Q: The target is an RNA-binding S4 domain-containing protein: MQYLEFDLDGDYIELNQLLKLAGIADSGGQGKAIVASGAVSVDGMQELRKTAKIRPGQLVQLDGVEIRVLAWNPDAEPDA

The starting binder is an antibody Fv, numbered sequentially along each chain: VH: QITLKESGPTLVKPTQTLTLTCTVSGFPLRKYHIHWIRQPPGKALEWLGVIFLKGRTKYNAAFMSRLTITKDNSKNQVVLTMNNMDPVDTATYYCAREQHGSDVLAYWGQGTLVTVSS VL: DIQMTQSPSSLSASVGDRVTITCKASQDVDPGLAWYQQKPGKAPKLLIYDATSRNTGVPDRFSGSGYGTDFTFTISSLQPEDIATYFCQQYYATPFTFGQGTKLEIK

Predicted structure:
């Protein structure tokens, strides 16, 4: 089991792009293929929408990997 | 102002190793993927590879045996190393940054022509 | 690797003409398709991304259409400053691949 944290700069990230940025996919297109396969859950529910908007506080899971999405602002204090 | 600039030797001899540096400004390197692309004179662009945020790389299989991409976030530099250069590797070499939230290459350096000749 | 086949390889047109360039992918890449303009001695300039979206600052005369494997780039009314080579590129899967280009000249 691999546990990853992703510091999101902005309001949301599309699920396929999150998989790319987290190192699971090499491109957004490959990320879409992974989501379409049914291998990805968001907050415990299977997610098939390839570009689902993922926001800080959400948990993305697939076989062997958990990604915790966090709010990130390098110019501000850390979240409480 | 987002900028990327390639620097390094413009002439190398066959079998030598090419080292090019992409110096970026106007954005934090740690937040963006940087790609290398080349264009042989009069020919199509060829994607060489990408370095991801945490240093993982993906290379075009045609070049992966002799290609290395590294980066130093504190220096805003991404380095391309290509071993065993051959005259067919003569090309203009570009670094490029993705558009935020996308794979598309929206920001390109001016390019540097590298000639491989004895 | 995904092949991008671009047509025509060159064309010559008059100011004011409608210009159409096509790009065919060897597999479905939709919407990960971009169009670039490249002038001699310059880096490519992104015009269209996601097959149909104009990049910031790109004039309305430039447009993209198509889906799946078949894509079209159009200049609705050719201007003198549009002399360049135009490329398609897929970014659906690595390695990213480019069309061989269409050299556009004004007669």
């Amino acid at each position: 089991m691999q546990y990853l944290e992703f510091d999101l700069d902005g309001d949301y990230i599309e699920l396929n792009q999150l998989l790319k940025l987290a190192g699971i996919a090499d491109s957004g297109g490959q990320g879409k293929a992974i989501v379409a396969s049914g291998a990805v859950s968001v907050d415990g529910m299977q997610e098939l929408r390839k570009t689902a908007k993922i926001r800080p506080g959400q948990l993305v899971q697939l076989d062997g990997v958990e990604i915790r999405v966090l709010a990130w602002n390098p110019d501000a204090e850390p979240d409480a | 102002q987002i900028t990327l600039k390639e620097s390094g030797p413009t002439l190398v001899k066959p079998t030598q190793t090419l080292t090019l540096t992409c110096t970026v400004s106007g954005f934090p390197l740690r937040k963006y993927h940087i790609h290398w692309i080349r264009q042989p004179p009069g020919k199509a662009l060829e994607w060489l590879g990408v370095i991801f945020l945490k240093g993982r790389t993906k290379y075009n299989a045609a070049f992966m045996s002799r290609l290395t991409i590294t980066k130093d976030n504190s220096k805003n530099q991404v380095v391309l190393t290509m071993n065993n250069m051959d005259p067919v590797d003569t090309a203009t070499y570009y670094c490029a940054r993705e558009q935020h939230g996308s794979d598309v290459l929206a920001y390109w350096g001016q390019g540097t022509l590298v000639t491989v000749s004895s | 690797d995904i092949q991008m086949t671009q047509s025509p390889s060159s064309l010559s047109a008059s100011v004011g003409d409608r210009v159409t360039i096509t790009c065919k992918a060897s597999q479905d890449v939709d919407p990960g398709l971009a169009w670039y303009q490249q002038k001699p001695g310059k880096a490519p300039k992104l015009l269209i991304y996601d097959a149909t979206s104009r990049n910031t600052g790109v004039p309305d005369r430039f447009s993209g259409s198509g889906y799946g494997t078949d894509f079209t780039f159009t200049i609705s009314s050719l201007q003198p400053e549009d002399i360049a080579t135009y490329f398609c590129q897929q970014y659906y899967a690595t390695p990213f691949t480019f069309g061989q280009g269409t050299k556009l000249e004004i007669k």

Where is the site?

A: It spans target strand residues F6 to L8, helical residues including Q17, K20, L21 and G28 to Q30, and loop residues including D9, I13, D26, S27 and W72. All structures and binding effects here are computed, and none is measured.

Q: What does light T94Q do?

A: Predicted affinity is lower. This lengthens a polar side chain in CDR-L3, but neither version docks reliably, so contacts offer no explanation. The start remains the baseline, the design to beat.

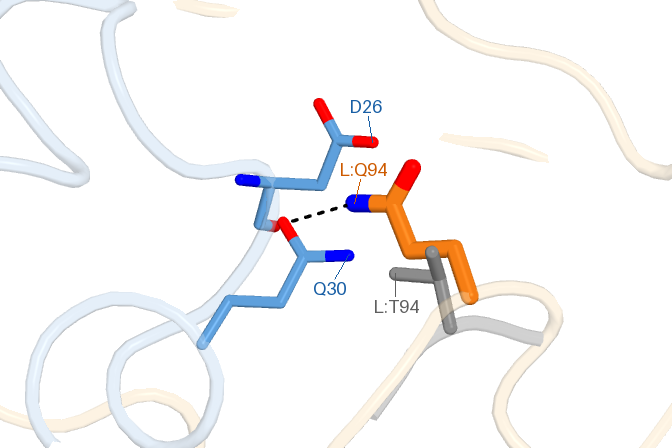
Light T94Q near target D26 and Q30, with the old side chain gray, the new one orange and target residues blue. Here and below, any dashes link polar atoms that lie close in one sampled model; the text goes by what most predictions agree on, which may be fewer bonds.

Q: And heavy D103Y?

A: It lowers predicted affinity. An aromatic ring replaces a negative charge in CDR-H3, with the binding geometry still uncertain.

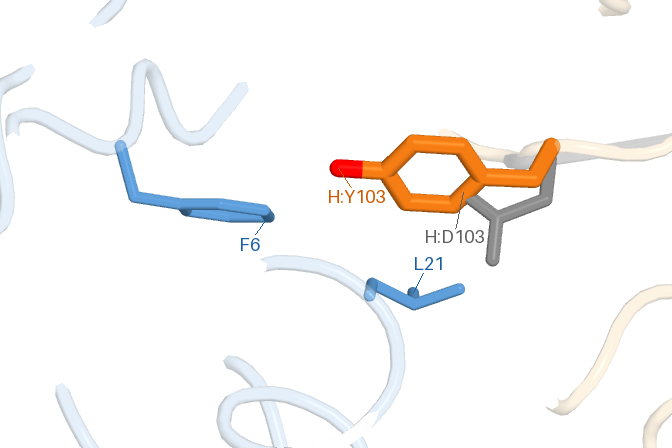
Heavy D103Y near target F6 and L21, with the old binder laid onto the new pose.

Q: What about heavy H100L?

A: Predicted affinity is about the same. The new CDR-H3 leucine finds no consistent partner on the target, and histidine stays.

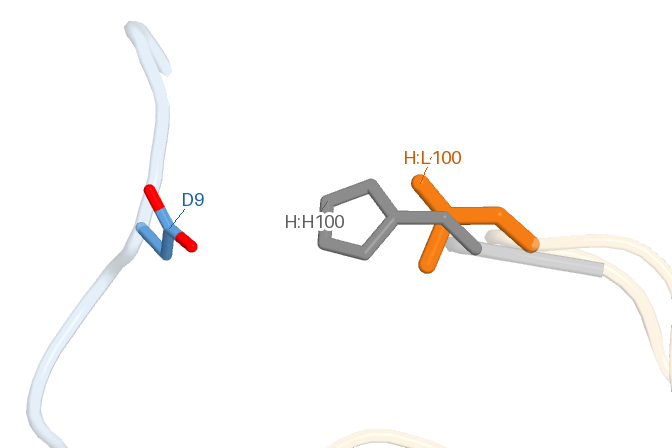
Heavy H100L beside target D9.

Q: How does light Y92H fare?

A: Its predicted affinity is lower. The CDR-L3 ring becomes smaller and more polar, but without a trustworthy pose the cause is unclear.

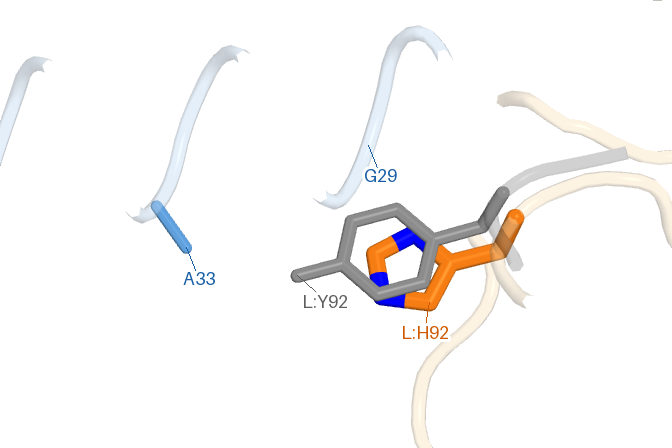
Light Y92H near target G29 and A33.

Q: What if heavy R56K and D103F come together?

A: The pair gives lower predicted affinity. CDR-H2 keeps its positive charge while CDR-H3 loses an acid, and placement remains unreliable. Both rounds with a ring at heavy 103 fare worse, suggesting aspartate suits it, though R56K could contribute here.

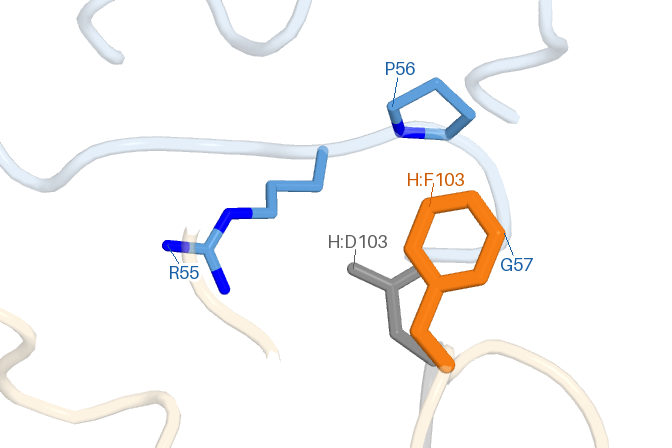
Heavy D103F near target R55, P56 and G57, with the old binder laid onto the new pose.

Q: And heavy R30L?

A: Predicted affinity hardly moves. Trading this CDR-H1 charge for a hydrophobic group leaves the pose unresolved, and the start is still the baseline.

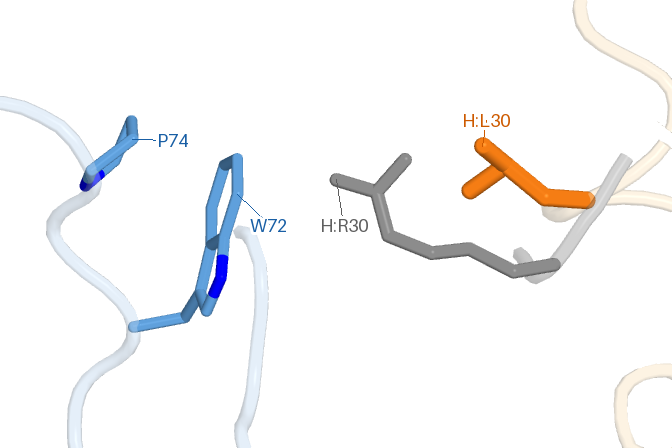
Heavy R30L near target W72 and P74.

Q: What does heavy G101Y do?

A: Predicted affinity is far higher, making this the baseline. Where glycine offers no side chain, the CDR-H3 tyrosine rests against target F6, L8, D9, I13 and L21, and hydrogen-bonds to the backbone of D9. The pose is now well defined, plausibly because the ring anchors the loop on this largely hydrophobic patch.

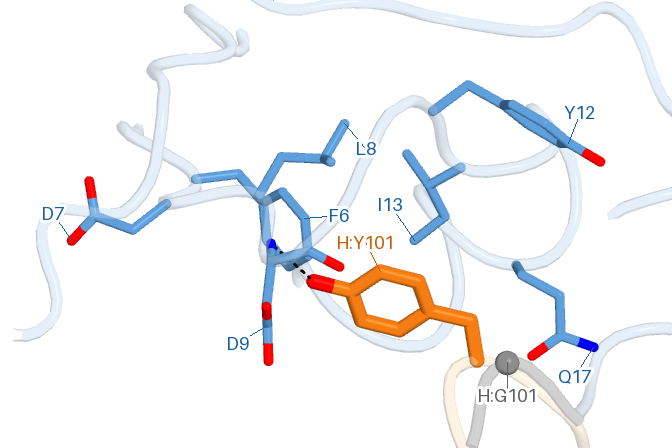
Heavy G101Y among target F6, D7, L8, D9, Y12, I13 and Q17.

Q: How about heavy R56I?

A: Predicted affinity is far lower, so arginine stays. In CDR-H2 it forms a salt bridge with target D26, whereas isoleucine only grazes target L21. The binder shifts, losing contacts from heavy H33, F52 and H100 to target K20, D26 and D9, respectively. New ones from heavy K58 and light Y92 and T94 apparently cannot compensate, suggesting the charge pair helps position the binder.

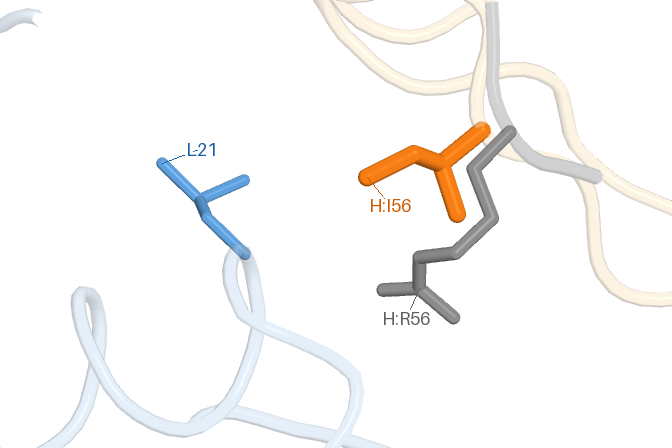
Heavy R56I near target L21, with the old binder laid onto the new pose.

Q: And heavy K31D?

A: This makes predicted affinity much lower. The CDR-H1 lysine hydrogen-bonds to the backbone of target D7 and lies against target W72; aspartate keeps no lasting contact. It is probably too short, and target D7 and D9 may repel its charge. Lysine stays.

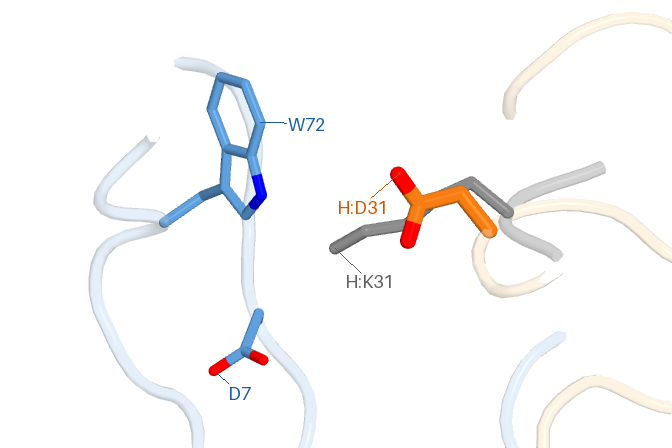
Heavy K31D near target D7 and W72.

Q: What about heavy F52Y with light G32D?

A: Predicted affinity is higher, and both join the baseline. In CDR-H2, tyrosine keeps phenylalanine's packing against target D26 and adds a hydrogen bond to its backbone. In CDR-L1, aspartate forms a salt bridge with target K32, where glycine has no stable contact. Either could help; this round cannot separate them.

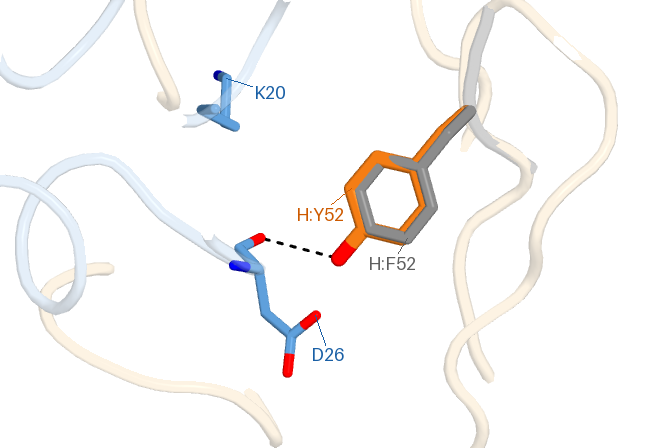
Heavy F52Y beside target K20 and D26.

Q: How does light Y92W fare?

A: It leaves predicted affinity essentially unchanged, so tyrosine stays. Both residues touch target G29 and hydrogen-bond through their backbone to target S27. The larger tryptophan also reaches target K32 but loses a backbone hydrogen bond with G29, perhaps an even trade.

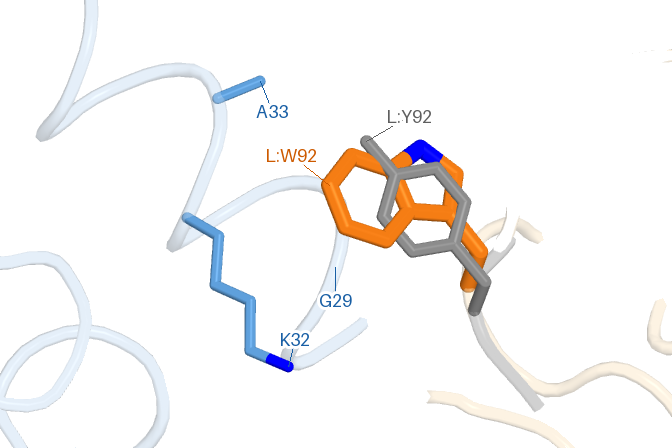
Light Y92W near target G29, K32 and A33.

Q: And heavy H33V?

A: Higher predicted affinity makes this the new baseline. The CDR-H1 histidine lies against target K20 and L21, while the smaller valine just brushes L21. Elsewhere, heavy K31 gains packing with target D9, heavy Y52 with target K20, and heavy R56 hydrogen-bonds to that lysine's backbone. Meanwhile, heavy H100 loses its bond to the backbone of target D9, and heavy S102 and D103 each lose a contact with target K20. Valine may let its neighbors settle better, but the contacts alone do not explain the gain.

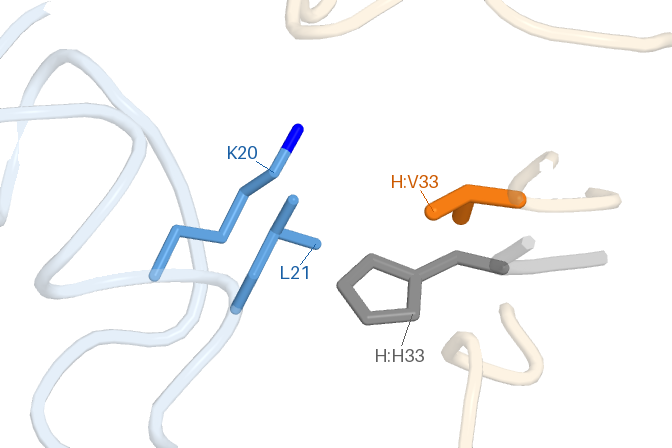
Heavy H33V beside target K20 and L21.

Q: What happens with heavy Y52F plus light Y92W?

A: Predicted affinity stays about level, and neither is kept. Phenylalanine retains its packing but loses the hydrogen bond to target D26, while tryptophan adds contact with target K32. Heavy D103 and light A93 lose packing with target S27 and Q30, respectively. Since Y92W alone is neutral on the earlier baseline, the heavy Y52 hydroxyl may matter little. That hints at light G32D as the source of the earlier paired gain, without isolating it.

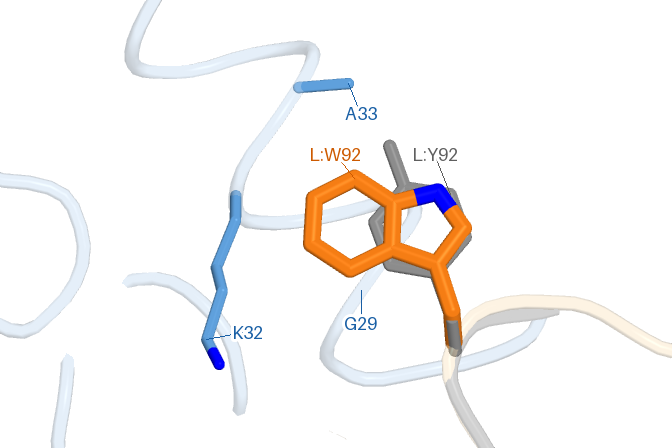
Light Y92W alongside target G29, K32 and A33.

Q: What about light Y92F?

A: There is no clear change in predicted affinity, so tyrosine remains. Phenylalanine preserves the packing against target G29 and the backbone's hydrogen bonds to target S27 and Q30, so this hydroxyl seems dispensable.

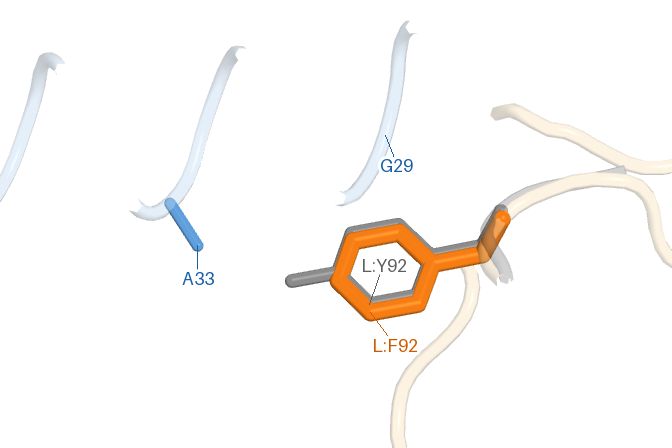
Light Y92F near target G29 and A33.

Q: And light Y91G?

A: Predicted affinity is much the same, and the baseline holds. Either residue at this CDR-L3 position only skims target S27, which may be why removing the ring is tolerated.

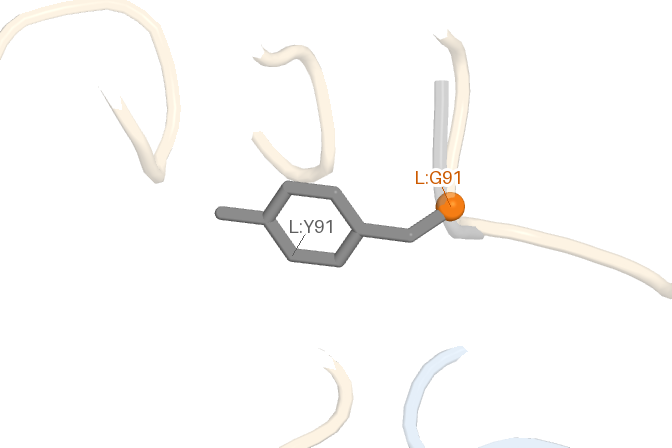
Light Y91G, with no target residue close enough to draw.

Q: Which design ranks highest overall?

A: The one carrying heavy H33V, F52Y and G101Y with light G32D: VH: QITLKESGPTLVKPTQTLTLTCTVSGFPLRKYVIHWIRQPPGKALEWLGVIYLKGRTKYNAAFMSRLTITKDNSKNQVVLTMNNMDPVDTATYYCAREQHYSDVLAYWGQGTLVTVSS VL: DIQMTQSPSSLSASVGDRVTITCKASQDVDPDLAWYQQKPGKAPKLLIYDATSRNTGVPDRFSGSGYGTDFTFTISSLQPEDIATYFCQQYYATPFTFGQGTKLEIK

Its predicted affinity is far higher than the start's, and its interface is confidently modelled.

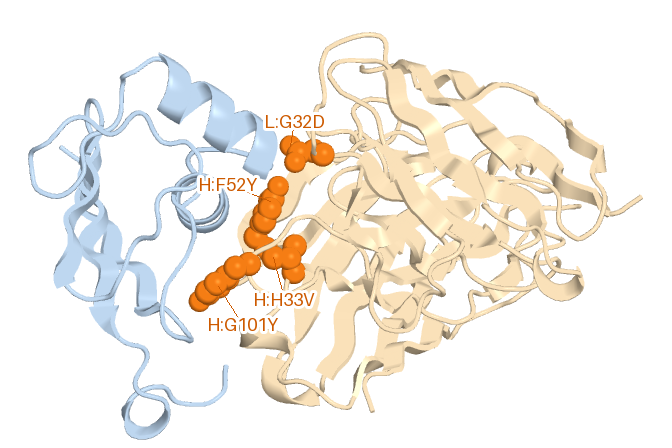
The final complex, target pale blue and binder pale orange, with side chains that differ from the start as orange spheres.

Q: What does this target want from a binder?

A: The predictions favor tyrosine at heavy 101 on the hydrophobic patch of target F6, I13 and L21, surrounded by complementary charges. Long, positive side chains meet the acids: heavy K31 pairs with target D9, and heavy R56 and K58 with target D26. Acids meet the lysines: heavy E98 and D103 pair with target K20, and light D32 with target K32. The roles of heavy K58 and E98 rest on modelled contacts alone.

They also favor valine over histidine at heavy 33, and accept tyrosine or phenylalanine at heavy 52. Light 92, which hydrogen-bonds through its backbone, takes either of those or tryptophan. Mutations to avoid, given their lower predicted affinity, are aspartate at heavy 31 and isoleucine at heavy 56 above all, then rings at heavy 103, histidine at light 92 and glutamine at light 94.